# Fitting a nanobody to a STAS-like domain from Aeromonas

How can a binder cover greasy side chains while satisfying the charged and polar groups between them? That is the problem at this largely helical site on a STAS-like domain-containing protein from Aeromonas. All structures and binding changes here come from computer modelling, with no laboratory measurement.

Target sequence: MKKKIAISELIGRNAISMASGNKLYNEMKYLINEDIHLVIDFTGVEYYASPFFNSSFGLLLKDISIERLKSHVTIDAMNDTGRSLLNLVIDNAITFYKNKDTITKIISDHQE

Starting nanobody: EVQLVESGGGLVQAGGSLRLSCVASGIDIKFSNMAWYRQPPGNERDWVATISVFFENYADSVKGRFTVSRDNAKNTLYLQMNSLEPEDTATYYCWDKRNNIWGQGTLVTVSS

The two are predicted to dock like this:
């Protein structure tokens, strides 16, 4: 089952704030947990900033694997600025959670 | 250790095609932000293409002629270069953004 999220209808032209990112986060988390494929449409969005992506895609990767995110999300009409910011945010989130898991394993290995 | 090894460069006539390979070891490239850059003789290193979780992006000078891709089973990044022009003559490098690791480069020479 697929569902389209029109970002301009959800948050307007500006994908820049934490609050706007949290709105998208809540929609994505609910629908992905219901095993629904999302088409996230950025038509009409003109401005992008990292807080929007950190509080949406970045936050989602805390609880949903990158594999599941990739398999459930299609992104349409995002401009080059948005694409670059999203790539950075996802890479930082993957790196952050990889490092956290490594540190946890090291601590565990020293407990006997 | 993370290592990137490019191959597939060589001499080719204008209008021809080449496929470059970048074999990665020490990392899994499946969801990595990776890129191809090129350095023409006597010039600075220029961005060519990027591949990420959701997007492939290209420099304007190569759009429609070059395709970046990856084979996760072989842990290999590819650059398919079609309709080659003498201006494409350069040493081509792959780059892993997360670890800031470059390959050694592979020389592509396009003759008229």
């Amino acid at each position: 089952m697929k569902k389209k999220i029109a970002i301009s209808e959800l948050i307007g032209r500006n994908a820049i704030s934490m609050a706007s990112g949290n709105k998208l986060y809540n929609e994505m988390k609910y629908l992905i947990n219901e095993d629904i494929h999302l088409v996230i449409d950025f038509t009409g969005v003109e401005y992008y900033a990292s807080p929007f992506f950190n509080s949406s895609f970045g936050l989602l990767l805390k609880d949903i694997s990158i594999e599941r995110l990739k398999s459930h999300v299609t992104i349409d009409a995002m401009n080059d600025t948005g694409r670059s910011l999203l790539n950075l945010v996802i890479d930082n989130a993957i790196t952050f959670y990889k490092n956290k898991d490594t540190i946890t394993k090291i601590i565990s290995d020293h407990q006997e | 250790e993370v290592q990137l090894v490019e191959s597939g460069g060589g001499l080719v006539q204008a209008g021809g095609s080449l496929r470059l390979s970048c074999v990665a070891s020490g990392i899994d490239i499946k969801f990595s932000n990776m890129a191809w850059y090129r350095q023409p003789p006597g010039n600075e290193r220029d961005w060519v293409a990027t591949i990420s979780v959701f997007f492939e992006n290209y420099a304007d000078s190569v759009k429609g002629r070059f395709t970046v891709s990856r084979d996760n089973a072989k842990n290999t990044l590819y650059l398919q270069m079609n309709s080659l022009e003498p201006e494409d003559t350069a040493t081509y490098y792959c780059w892993d953004k997360r670890n800031n690791i470059w390959g050694q480069g592979t020389l592509v020479t396009v003759s008229s």

Numbering runs sequentially along each chain, without an antibody scheme. The nanobody's CDR2 loop lays V53, F54 and F55 against the target, with CDR1 and CDR3 making further contacts. Each design is compared with the template, the best design so far.

## N to R at position 33

What does a long, positive side chain do in CDR1?

Prediction: Binding is weaker. The binder's N33 hydrogen-bonds to the backbone of target N87. Arginine gives up that bond and rests against target D91 without forming a salt bridge, so its charge apparently brings little compensation.

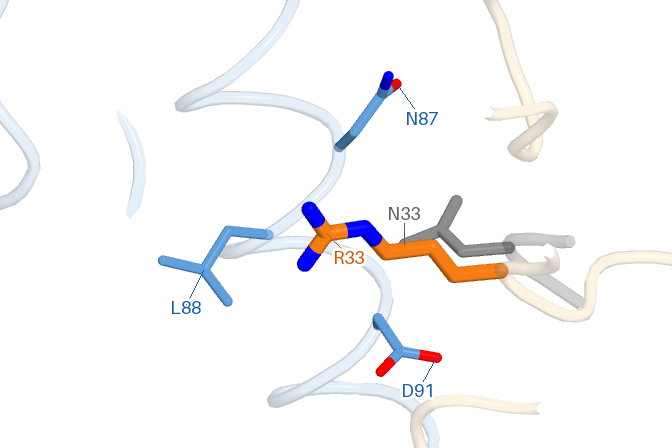
N to R at position 33 near target N87, L88 and D91, with the old side chain gray, the new orange and the target blue. Throughout, dashed lines are the polar contacts of just the one model drawn; the text goes by what most predictions agree on, which may be fewer bonds.

## V to F at position 53, F to W at position 55

How do larger rings fare in CDR2?

Prediction: The calculation is essentially indifferent. Binder F53 keeps valine's contacts with target I66 and K70 and adds L69 and I90, while W55 adds target N87. However, binder F54 loses K70 and I90 as it gains L86, suggesting that contact is mostly redistributed.

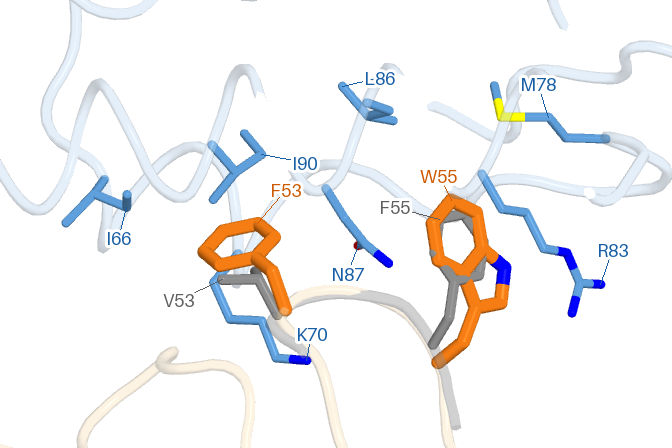
V to F at position 53 and F to W at position 55, with target I66, K70, M78 and I90.

## F to D at position 54, N to E at position 57

Can CDR2 take these acidic side chains?

Prediction: The design is expected to bind far worse, and no reliable pose emerges. Binder F54 normally lies among target L69, K70, V73, I75 and I90, where burying a charge is probably costly. The edit at 57 may contribute too.

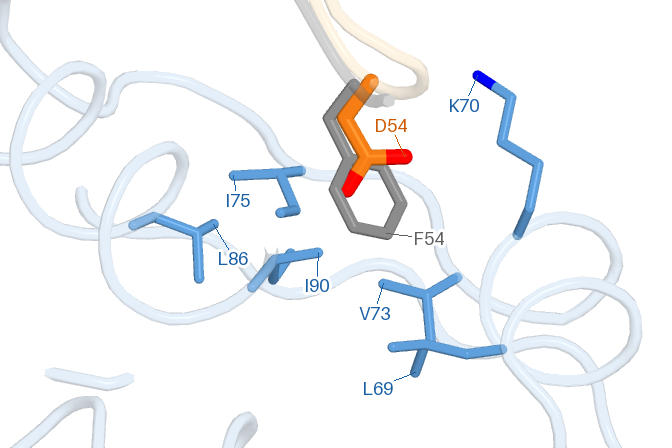
F to D at position 54, laid onto the template's pose, with target L69, V73, I75 and I90.

## F to W at position 54

What follows from enlarging this ring alone?

Prediction: Binding stays about the same. Tryptophan retains phenylalanine's partners, reaches target F57 and L86, and hydrogen-bonds to the backbone of target V73. There seems to be room, but the extra contacts bring no clear gain, and the template stands.

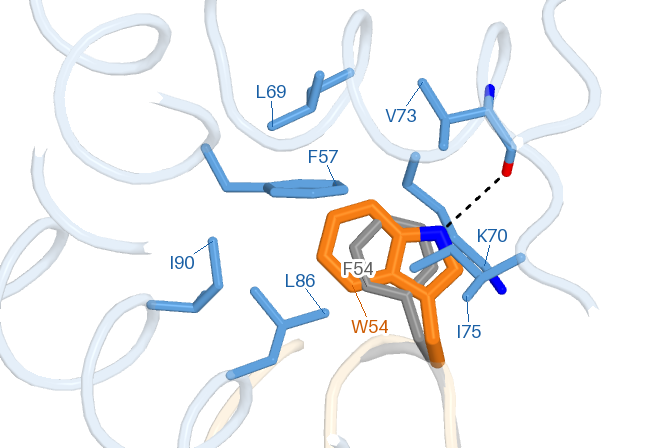
F to W at position 54, with target F57, V73, L86 and I90.

## F to V at position 55, E to L at position 56

Can aliphatic side chains serve here?

Prediction: The effect is strongly negative. Binder F55 spans target I75, M78, R83 and L86, whereas valine reaches only R83. Position 56 just grazes R83 either way, so the missing ring is the likelier cause.

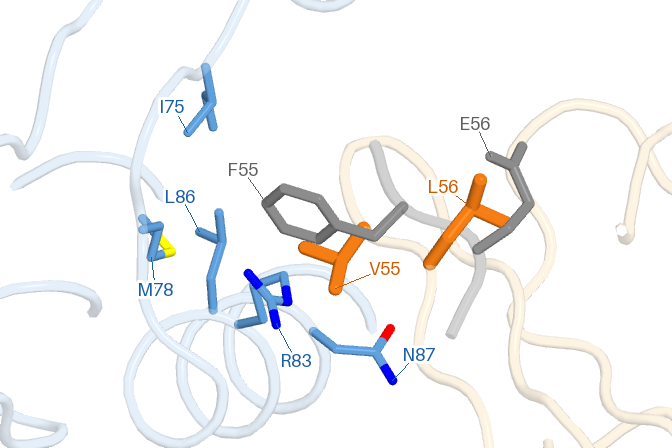
F to V at position 55 and E to L at position 56, with target I75, M78, R83 and L86.

## N to I at position 33, R to E at position 98

What happens with a greasier CDR1 and a reversed charge in CDR3?

Prediction: The calculation disfavors the pair. Binder R98 forms a salt bridge with target D91 and a hydrogen bond with T95; glutamate trades both for a bridge to target K98. Isoleucine touches D91 but lacks the bond to the target's N87 backbone. Either change could be responsible.

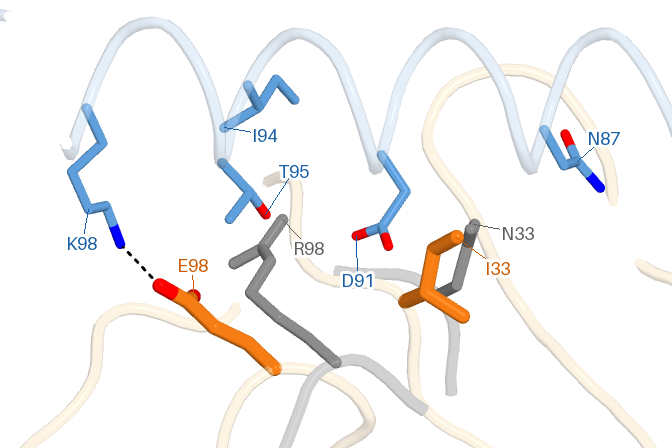
N to I at position 33 and R to E at position 98, with target N87, D91, T95 and K98.

## F to V at position 31, F to N at position 54

How does the binder do without these rings?

Prediction: Binding is much weaker, with no trustworthy pose. In the template, binder F31 covers target I66, E67 and K70, and F54 occupies the neighbouring hydrophobic patch. Smaller replacements presumably cover less, though their effects cannot be separated.

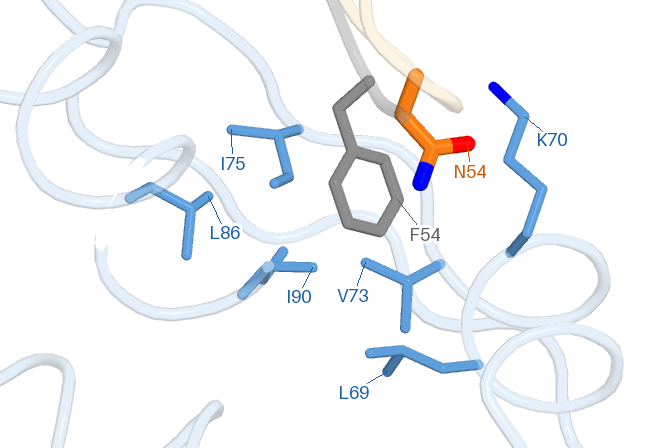
F to N at position 54, laid onto the template's pose, with target L69, V73, I75 and I90.

## F to N at position 55, E to P at position 56

What do an amide and a proline bring to CDR2?

Prediction: This design binds worse in the model. Like valine, N55 keeps only target R83, which proline merely brushes. A new salt bridge from the binder's framework K63 to target D80 evidently fails to offset the losses, and binder D60 also approaches that like-charged residue.

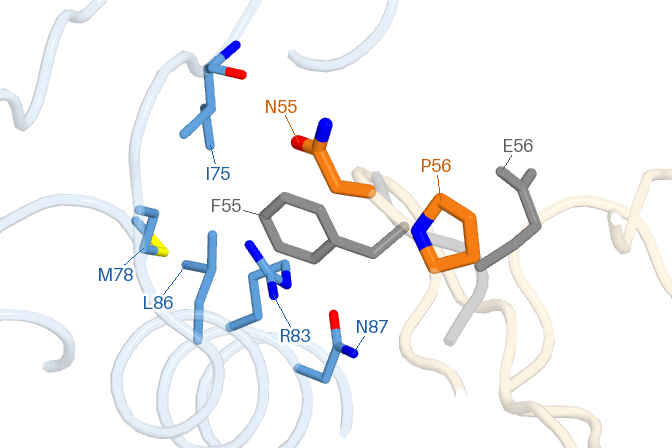
F to N at position 55 and E to P at position 56, with target I75, M78, R83 and L86.

## N to S at position 33, E to K at position 56

How do a shorter polar group and a charge swap combine?

Prediction: Their effect is negative. Serine hydrogen-bonds to target D91 instead of the N87 backbone, and binder R98 loses its salt bridge to D91, possibly a poor exchange. Lysine at 56 remains at the fringe.

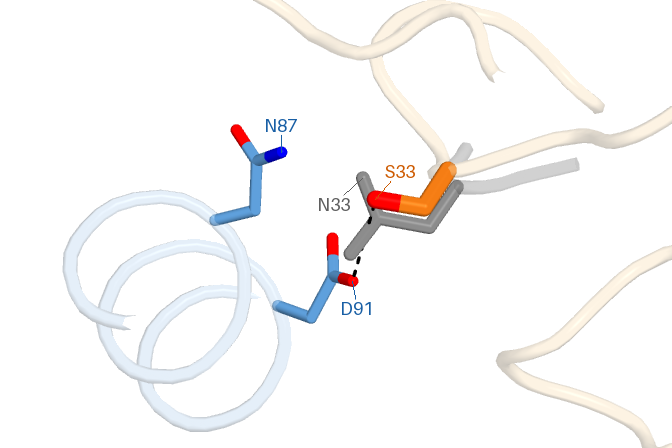
N to S at position 33, with target N87 and D91.

## N to G at position 57

What comes of removing this CDR2 side chain?

Prediction: Binding is stronger, and G57 enters the template. Asparagine hydrogen-bonds to target R83, while glycine makes no lasting contact, so the contacts do not explain the gain.

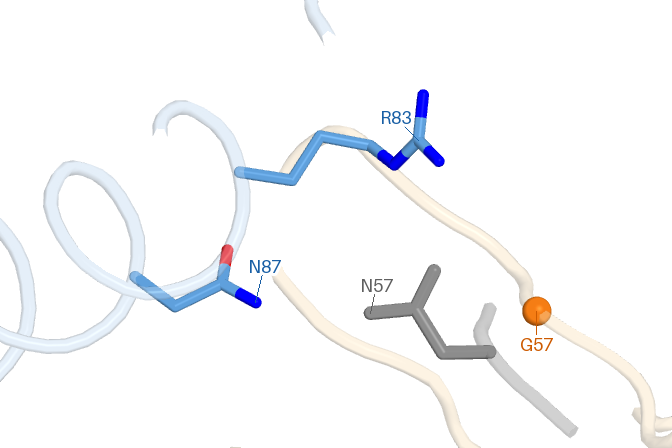
N to G at position 57, with target R83 and N87.

## S to T at position 52, R to Q at position 98

What about an added methyl group and a neutralized charge?

Prediction: The pair is disfavored. Threonine preserves serine's hydrogen bond to target N87, and glutamine still bonds to target T95. The salt bridge to target D91 disappears, a plausible cause, although binder N33 also loses its bond to the N87 backbone.

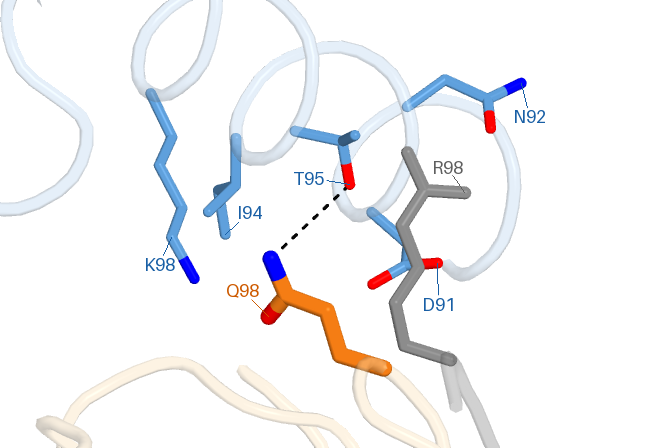
R to Q at position 98, with target D91, I94 and T95.

## S to G at position 52, K to R at position 97

How does trimming CDR2 while changing a CDR3 base turn out?

Prediction: The design is expected to bind better, and both edits join the template. Binder K97 has no steady partner, but arginine lies against target L88, forms a salt bridge with D91 and hydrogen-bonds to N92. This may outweigh the hydrogen bonds lost from binder positions 33, 52 and 98, though glycine could also help.

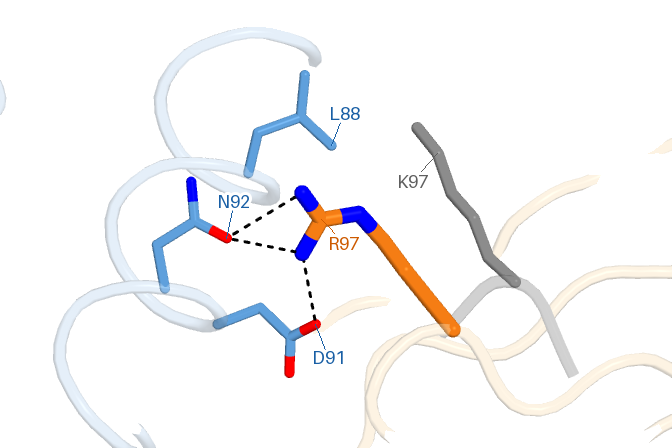
K to R at position 97, with target L88, D91 and N92.

## N to D at position 33

What if this amide becomes an acid?

Prediction: The calculation strongly disfavors it. Binder N33 now rests against target D91. Aspartate has nearly the same shape and keeps that contact, so repulsion between like charges is the likely reason.

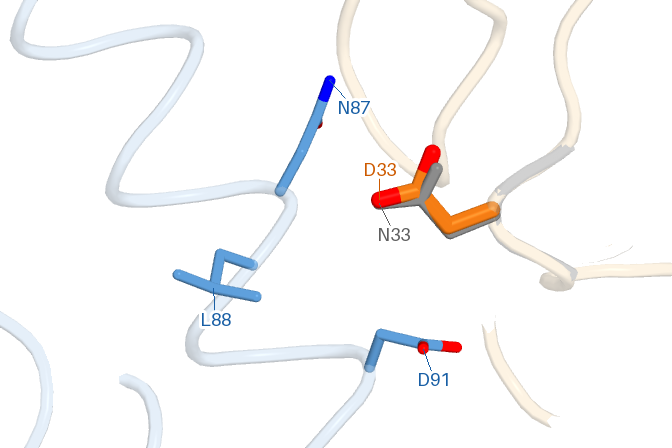
N to D at position 33, with target N87, L88 and D91.

## F to H at position 54, F to L at position 55

Can histidine and leucine replace the CDR2 phenylalanines?

Prediction: Binding is far weaker, and the model finds no dependable pose. Histidine is more polar and leucine smaller, so together they probably cover the target's hydrophobic surface, from L69 to M78 and L86, less well.

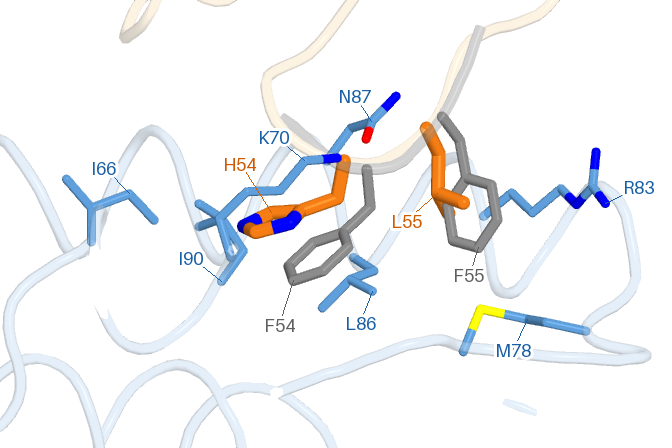
F to H at position 54 and F to L at position 55, laid onto the template's pose, with target K70, M78, L86 and I90.

## F to G at position 55

What does backbone alone achieve here?

Prediction: The effect is strongly negative. Glycine keeps the backbone hydrogen bond to target N87 but abandons I75, M78, R83 and L86. New backbone bonds from binder V53 and F54 do not compensate, so this single edit points to the ring's importance.

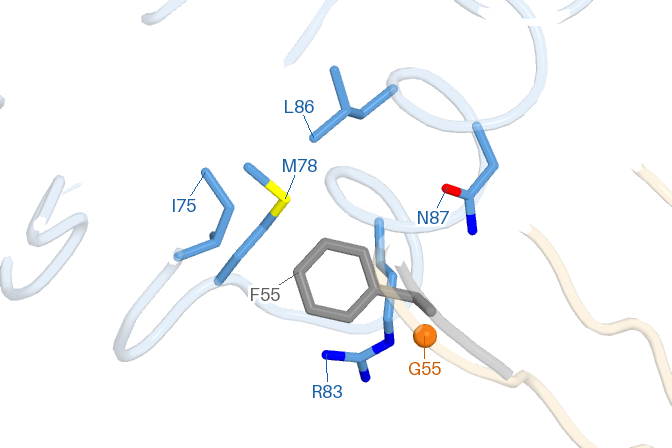
F to G at position 55, with target I75, M78, R83 and L86.

## R to D at position 97

How does reversing this CDR3 charge play out?

Prediction: The design binds much worse in the model. Arginine's contacts with target L88 and N92 vanish, and its salt bridge to D91 gives way to a probably repulsive pairing of acids.

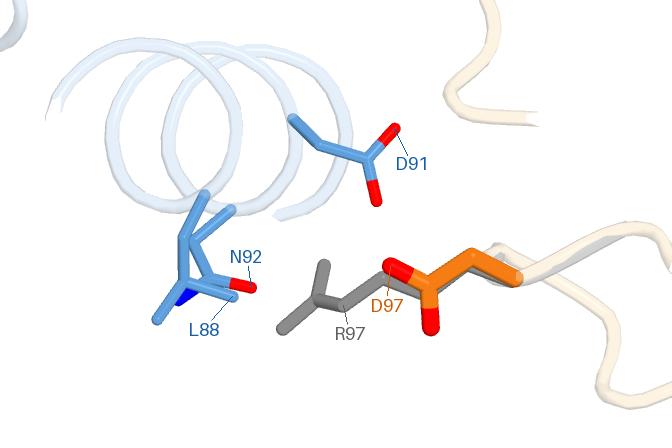
R to D at position 97, with target L88, D91 and N92.

## G to D at position 52, F to Y at position 55

Does CDR2 accommodate an added acid and hydroxyl?

Prediction: The pair is heavily disfavored, leaving no credible pose. Aspartate might crowd target N87, which glycine only skims, or tyrosine might bury its hydroxyl near target I75 and M78. Neither edit is tested alone.

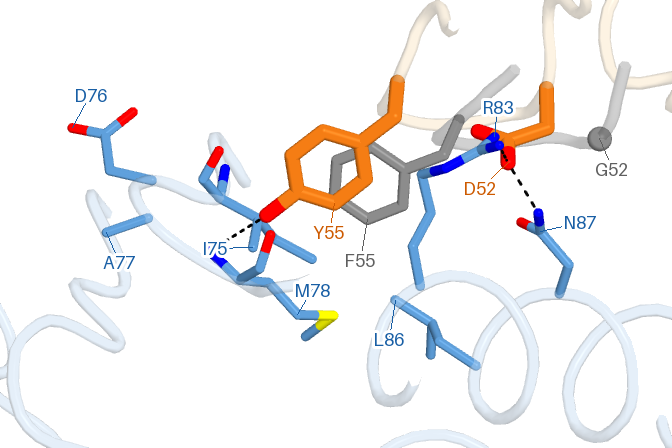
G to D at position 52 and F to Y at position 55, laid onto the template's pose, with target I75, M78 and N87.

## N to L at position 33, G to L at position 57

What do leucines do at these CDR1 and CDR2 positions?

Prediction: Binding is stronger, and both edits are kept. Binder L33 extends asparagine's contact with target D91 to N87 and L88. L57 lies along target D80, R83 and S84, where glycine has no steady contact. Both probably add close-fitting surface, but the credit cannot be divided.

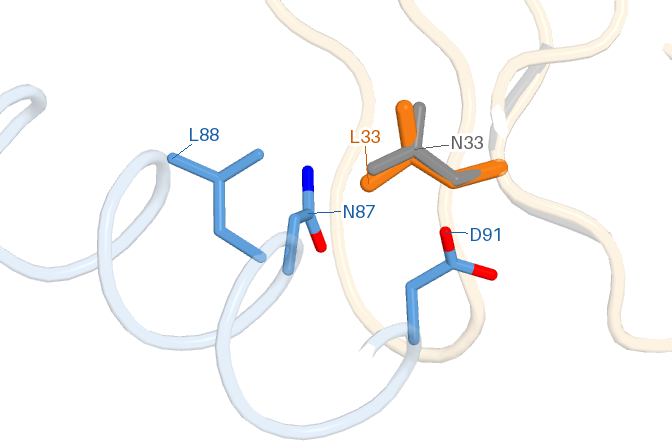
N to L at position 33, with target N87, L88 and D91.

## What this target wants

The best design overall carries L33, G52, L57 and R97. It is predicted to bind far better than the start, with a confidently modelled interface.

Final nanobody: EVQLVESGGGLVQAGGSLRLSCVASGIDIKFSLMAWYRQPPGNERDWVATIGVFFELYADSVKGRFTVSRDNAKNTLYLQMNSLEPEDTATYYCWDRRNNIWGQGTLVTVSS

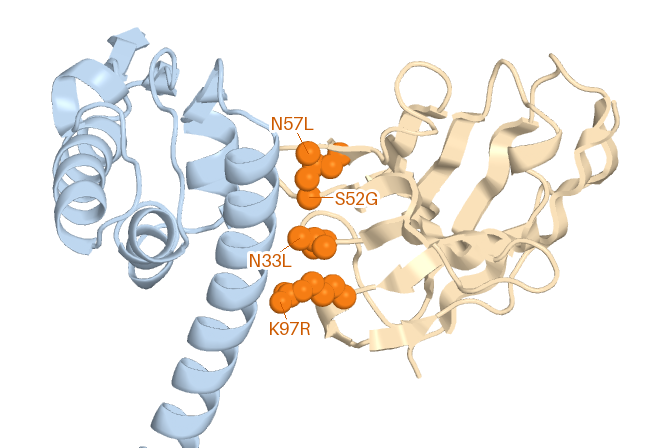
The final complex, with the target pale blue, the binder pale orange and side chains that differ from the start as orange spheres.

The predictions favor large hydrophobic rings at binder positions 54 and 55, covering target L69, V73, I75, M78, L86 and I90. Phenylalanine serves, and tryptophan is tolerated without gain. Binder F31 and V53 extend this surface over target I66 and K70.

They also favor arginines at binder positions 97 and 98, both paired with target D91. Leucines at 33 and 57 are favored as a pair, and glycine at 52 together with R97. The calculations argue against acids near target D91, especially at binder positions 33 and 97, and against small or strongly polar replacements for the CDR2 rings.